# Designing a minibinder for an Arc-like DNA binding domain

The surface this binder covers includes an exposed strand edge, parts of two helices and the loop between them. It belongs to an Arc-like DNA binding domain-containing protein from Gammaproteobacteria. No experimental measurements are used here: both structures and binding effects are computational predictions.

Target sequence: MSQKAWSKRMAVTVRLNDSEQERLRRKAIELNKVLINRGLEPIKDSELVHRILDQAIESAEISSSGEVIIVLK

Starting binder, 88 residues: NEFDAEFLMRKKVYFKDYLFYIDVFKNLAGKYYVYVNIVKKVPGTNDYLLLLDQFDDEKWSATGDSEEEALRKGYEIVERLIRKLEAQ

All mutations are in the binder. Each mutant is built from, and compared with, the working design, meaning the best one so far.

## Mutant 1

Is P43G/N46G/L49E a gain-of-affinity combination?

No, predicted affinity falls. In the working design, binder L49 rests against target T13 and R15, binder N46 makes a backbone hydrogen bond with target D18, and binder P43 has no lasting contact. The mutant cannot be placed reliably on the target. Two glycines may loosen the loop, but no mutation can be singled out.

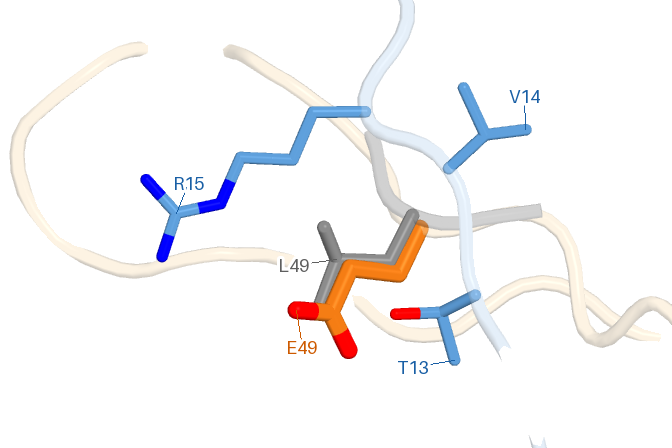
L49E beside target T13, V14 and R15, with the old side chain gray, the new one orange and target residues blue. Here and below, any dashes link polar atoms that lie close in one sampled model; the text follows the consensus of the predictions, so the two can differ.

## Mutant 2

What happens to binding in the N37H/N46K/L50D mutant?

It likely goes down, and no dependable complex emerges. Binder L50 normally pairs its backbone with target V14 and nestles among target V14, L16, D45, S46 and V49. Aspartate would bring charge into a largely nonpolar site, beside another acid. Binder N37's hydrogen bond to the target D45 backbone may also suffer.

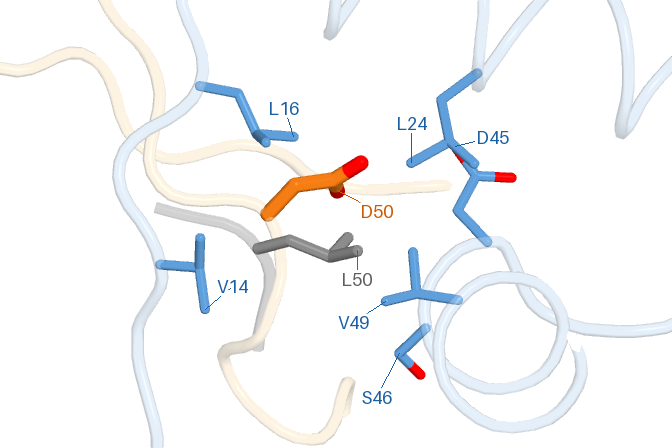
L50D among target V14, L16, D45 and V49.

## Mutant 3

I'm tempted to drop A5L/V42L/F55I from the panel. Would that mean missing a better binder?

No, drop it; predicted binding declines. Binder A5 lies against target K33 and I36, binder V42 meets target R15, and binder F55 grazes target K44. Either leucine might crowd its site, though the mutant's placement is too uncertain to tell.

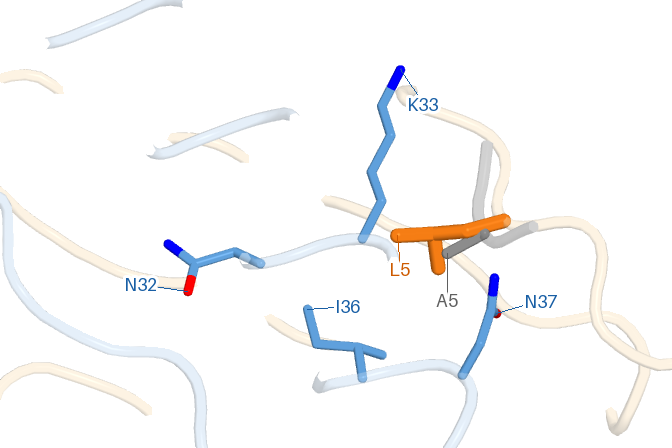
A5L near target N32, K33, I36 and N37.

## Mutant 4

Is E86K a gain-of-affinity substitution?

No, computed affinity is essentially unchanged. This position on the binder's helix makes no consistent target contact with either charge. The starting sequence remains the working design.

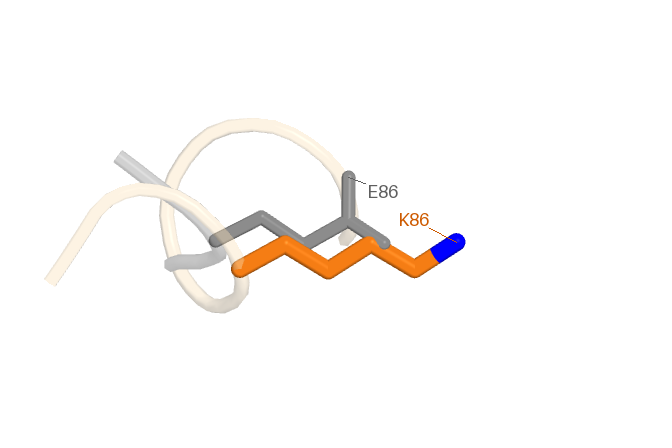
E86K, with no target residue close enough to draw.

## Mutant 5

What happens to binding with L52V?

It likely weakens. Binder L52, in a loop, fits against target V12, T13, V14, S46 and V49, while its backbone hydrogen-bonds to target V12 and H50. Valine alone leaves the binding mode unresolved. Being shorter and branched nearer the backbone, it probably cannot fill this patch as leucine does.

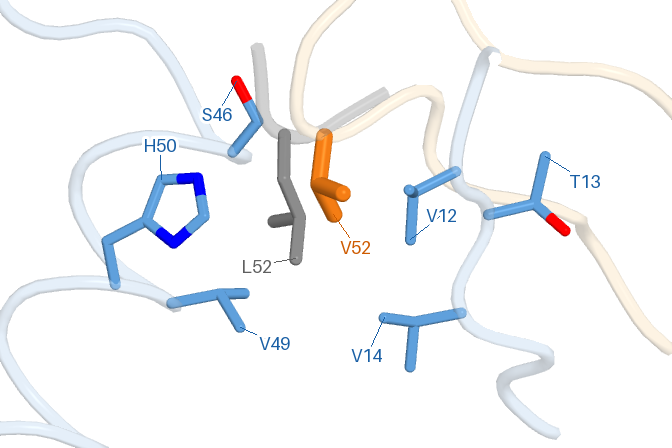
L52V among target V12, V14, S46, V49 and H50.

## Mutant 6

Would skipping N37Q/V39I/L50V mean missing a better binder?

No, modelled binding declines, with no trustworthy arrangement of the two chains. Valine may underfill binder L50's site by target L16 and V49, and glutamine may overshoot binder N37's hydrogen bond to target D45. Binder V39 only brushes target Q21 to begin with.

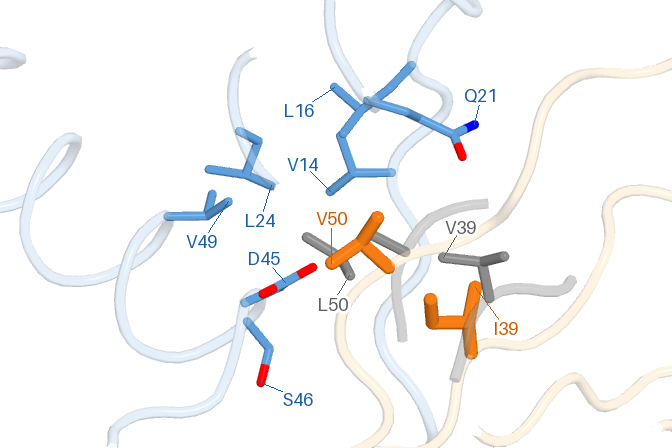
L50V and V39I near target V14, L16, Q21 and V49.

## Mutant 7

Does Y33M/D47Q/L50S gain affinity?

No, it is predicted to lose affinity. It replaces an aromatic ring against target I36, removes the charge that pairs with target R15, and puts a small polar group in binder L50's hydrophobic site. Any of these could matter, and the new contacts cannot be established.

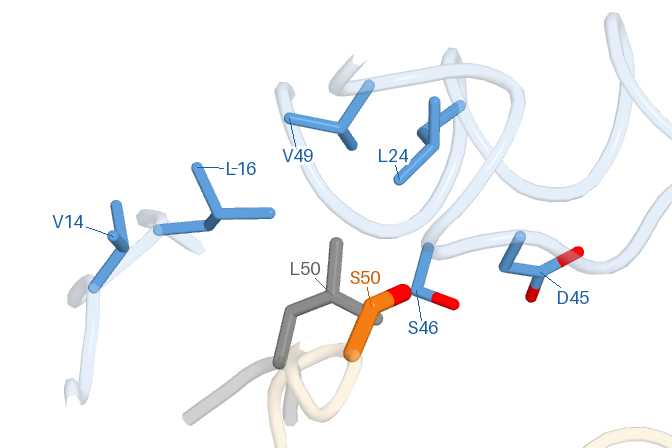
L50S among target V14, L16, D45 and V49.

## Mutant 8

What happens to binding in the D56E mutant?

It likely stays put. Binder D56 forms a salt bridge from its loop to target K44, which the longer glutamate hardly touches. Binder S61 meanwhile gains contact with target P42. The bridge seems dispensable, or its loss is offset.

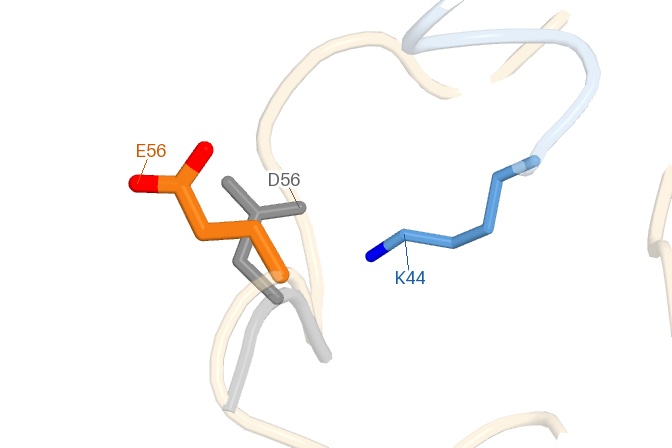
D56E beside target K44.

## Mutant 9

If I leave out Y35D/V42Y/L52A, do I miss a better binder?

No, predicted binding drops, and the mutant finds no convincing position. Binder Y35 lies along target P42, I43 and K44, a surface aspartate would cover poorly. Alanine removes most of binder L52's side chain, echoing L52V. The effect of tyrosine near target R15 cannot be separated out.

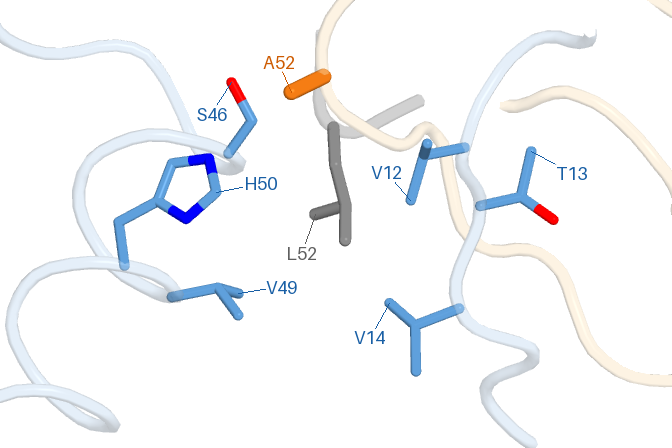
L52A, laid onto the earlier design's pose, near target V12, V14, S46 and V49.

## Mutant 10

Is L28Q/Y35I/D53N a gain-of-affinity combination?

Yes, predicted affinity improves greatly, and all three mutations enter the working design. Binder I35, on a strand, still covers target P42, I43 and K44, although tyrosine's hydrogen bonds to that backbone disappear. Binder N53 keeps aspartate's bond to the target V12 backbone and adds one to target M10. Binder Q28 still meets target N37 but loses a backbone hydrogen bond.

Elsewhere, binder N27 and S61 gain contact with target I36 and P42, respectively. The compact isoleucine may let the sheet settle closer, but the credit belongs to the set.

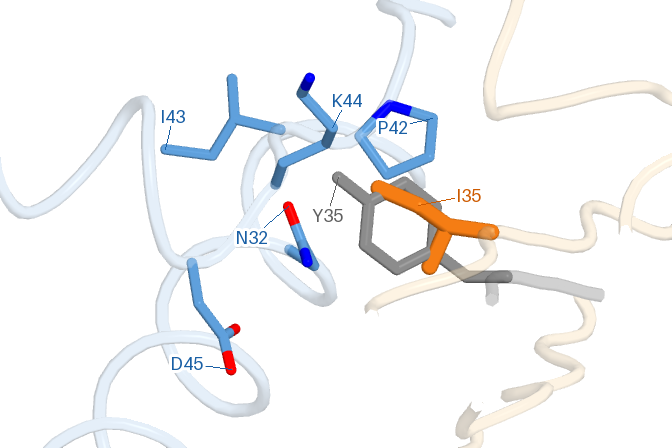
Y35I against target P42, I43 and K44.

## Mutant 11

What happens to binding with R10M?

It likely rises sharply, and the mutation is kept. Binder R10, on the first strand, sits against target R25, bringing two positive charges together. Methionine makes no persistent contact, so relief of repulsion is the probable cause. New contacts also join binder F7, D23 and N37 to target K33, I29 and D45, respectively, while binder S61 leaves target P42.

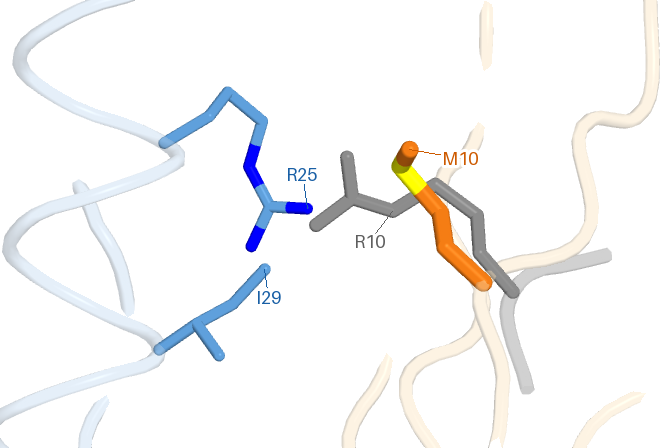
R10M near target R25 and I29.

## Mutant 12

I'm tempted to drop F25R/D47R/L50F. Would I miss a better binder?

No, computed binding is far weaker, with no credible bound arrangement. Binder F25 covers target I29, N32, K33 and I36, a helix face ill suited to arginine. D47R turns a salt bridge with target R15 into potential repulsion, and phenylalanine may overfill binder L50's site. Their separate costs are unknown.

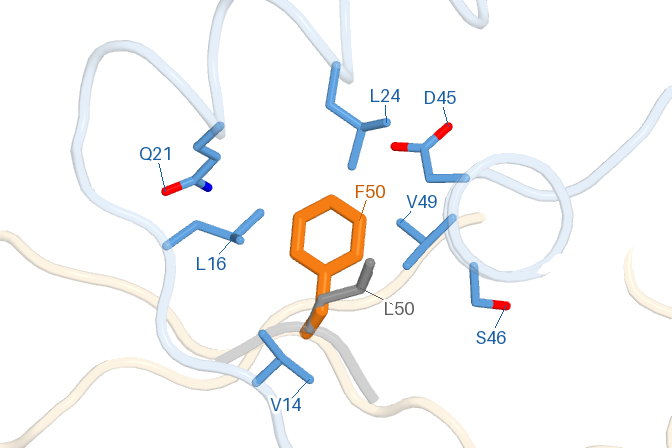
L50F among target V14, L16, D45 and V49.

## Mutant 13

Does Q28N/L49E/N53D raise affinity?

No, predicted affinity holds level, so the working design stands. Binder N28 gains a backbone hydrogen bond to target N37. Binder E49 keeps target T13 but loses target R15, despite their opposite charges. Binder D53 holds target V12 but lacks the contacts asparagine now makes with target R9. Gains and losses may cancel, or each may be minor.

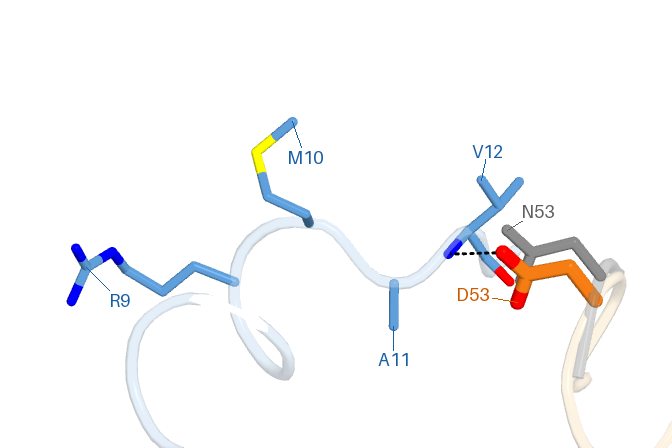
N53D beside target R9, M10, A11 and V12.

## Mutant 14

What happens to binding in the F7W/I35W/V42E mutant?

It likely falls steeply. Binder W7 retains target I29 but loses target K33, and binder D23 leaves target I29. Yet binder W35 keeps isoleucine's partners and adds a hydrogen bond to target I43, while binder E42 forms a salt bridge with target R15. These contacts do not explain so large a loss; the bulky tryptophans may strain the fit.

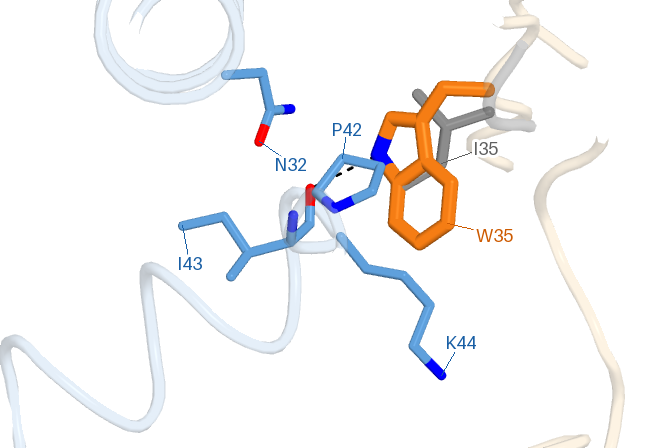
I35W against target N32, P42, I43 and K44.

## Mutant 15

Would omitting N46D mean overlooking a better binder?

No, it is expected to bind about the same. Both versions of this loop residue bond with target D18 backbone to backbone, an interaction that need not depend on the side chain.

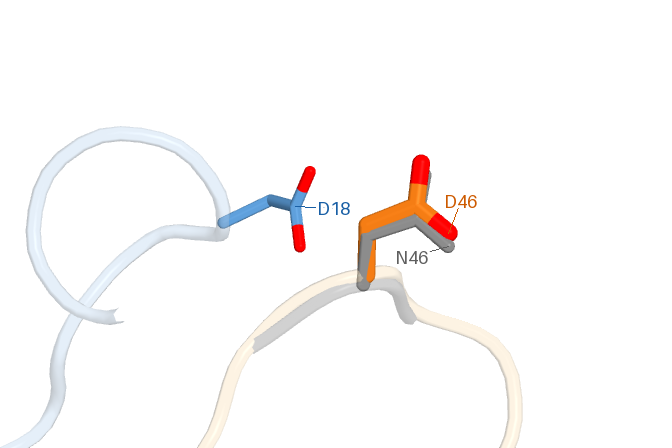
N46D beside target D18.

## Mutant 16

Is L51P/N53D/K59S a gain-of-affinity combination?

No, modelled affinity scarcely moves, and the set is not kept. Binder P51 skims target V12, T13 and S46, as leucine does. N53D loses hydrogen bonds to target R9 and V12, K59S loses a faint contact with target E41, and binder L50 parts from target V49. None of these lost contacts appears essential here.

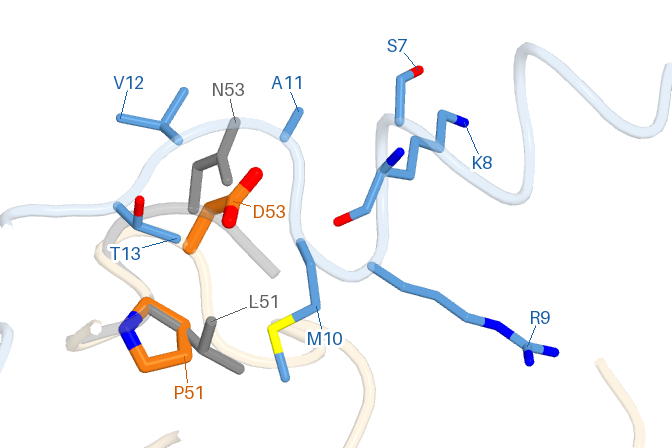
N53D and L51P along target S7 through T13.

## Mutant 17

What does F3Y do to binding?

It likely changes little. This loop position hydrogen-bonds to target N37 through its backbone in both designs, and tyrosine's extra hydroxyl finds no target partner.

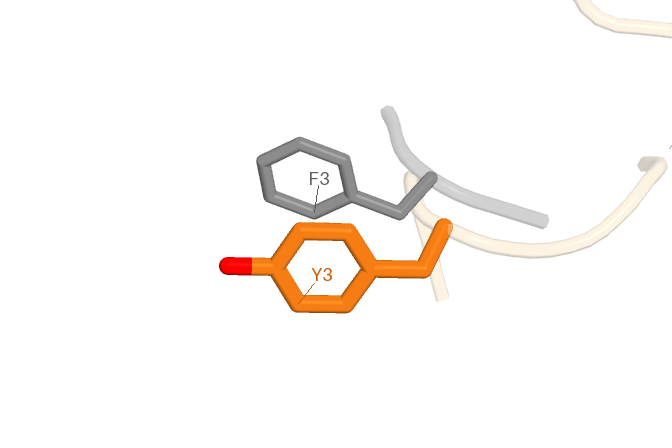
F3Y, with no target residue near enough to draw.

## Mutant 18

I'm tempted to drop N27S/L51P/Q54L. Would that mean missing a better binder?

Yes, keep it; it is predicted to bind better and becomes the working design. All three new residues touch the target only lightly. Binder S27 eases away from target I36, binder P51 keeps the same glancing contacts, and position 54 shifts from target A11 to K44.

Elsewhere, binder D4 reaches target V34 and binder Q28 engages target N37, while binder L50 and L52 lose target V49 and T13, respectively. The benefit may be indirect, perhaps through loop shape, and no single mutation can claim it.

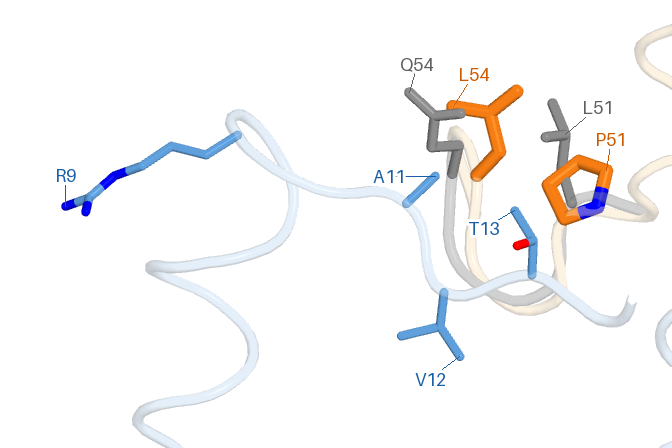
L51P and Q54L near target R9, A11, V12 and T13.

## Mutant 19

Does F3W/N46Q/L52M gain affinity?

No, predicted affinity is about the same, so the working design stays. All three positions retain their backbone hydrogen bonds. Binder M52 covers leucine's patch plus target T13 and H50, while binder N53 loses its packing against target V12. Long, flexible methionine seems to fill space that valine and alanine cannot.

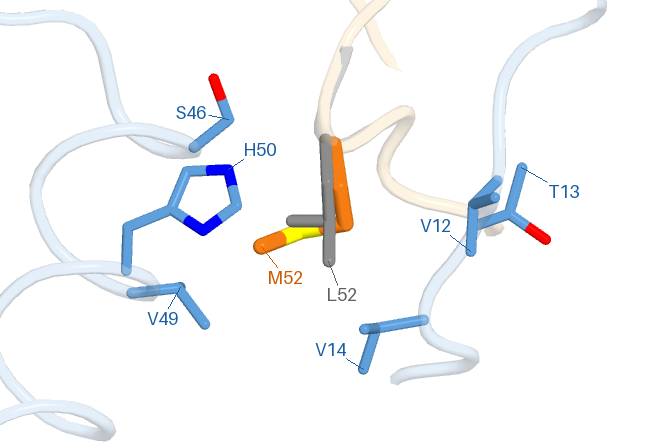
L52M among target V12, T13, V14, S46, V49 and H50.

## Which design comes out best?

Mutant 18 does, with far stronger predicted binding than the start and a confidently modelled interface. It carries R10M/N27S/L28Q/Y35I/L51P/D53N/Q54L.

Final sequence: NEFDAEFLMMKKVYFKDYLFYIDVFKSQAGKYYVIVNIVKKVPGTNDYLLPLNLFDDEKWSATGDSEEEALRKGYEIVERLIRKLEAQ

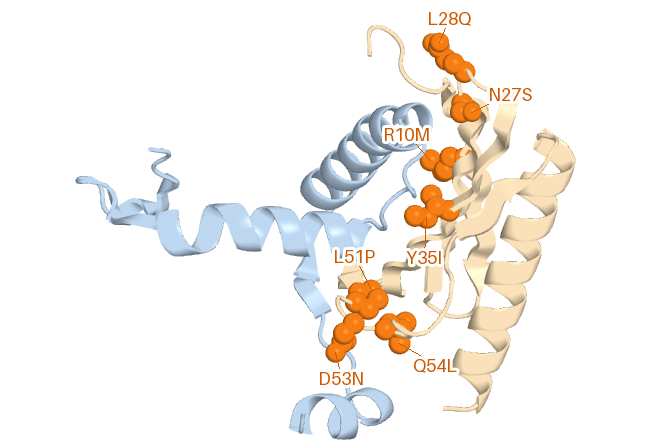
The final complex, with the target pale blue, the binder pale orange and side chains that differ from the start as orange spheres.

## What does this target want from a binder?

The predictions favor backbone pairing along the target's strand edge, where binder N46, Y48, L50 and L52 meet target D18, L16, V14 and V12. Binder position 52 suits a long hydrophobic side chain, leucine or apparently methionine. Leucine is safest at binder position 50: every replacement accompanies weaker predicted binding, although none is tested alone.

Across the target's helix and loop, the favored design places binder F7 and F25 against target I29 and K33, and a compact hydrophobic I35 against target P42 through K44. Binder N37 hydrogen-bonds to target D45, and acidic binder D23 and D47 pair with target R25 and R15. The clearest single predicted gain comes from neutral methionine in place of arginine at binder position 10.

The predictions argue against positive charge facing target R25 and short side chains at binder position 52. Less directly, they disfavor aspartate or tryptophan at binder position 35, and polar, smaller or bulkier replacements for binder L50.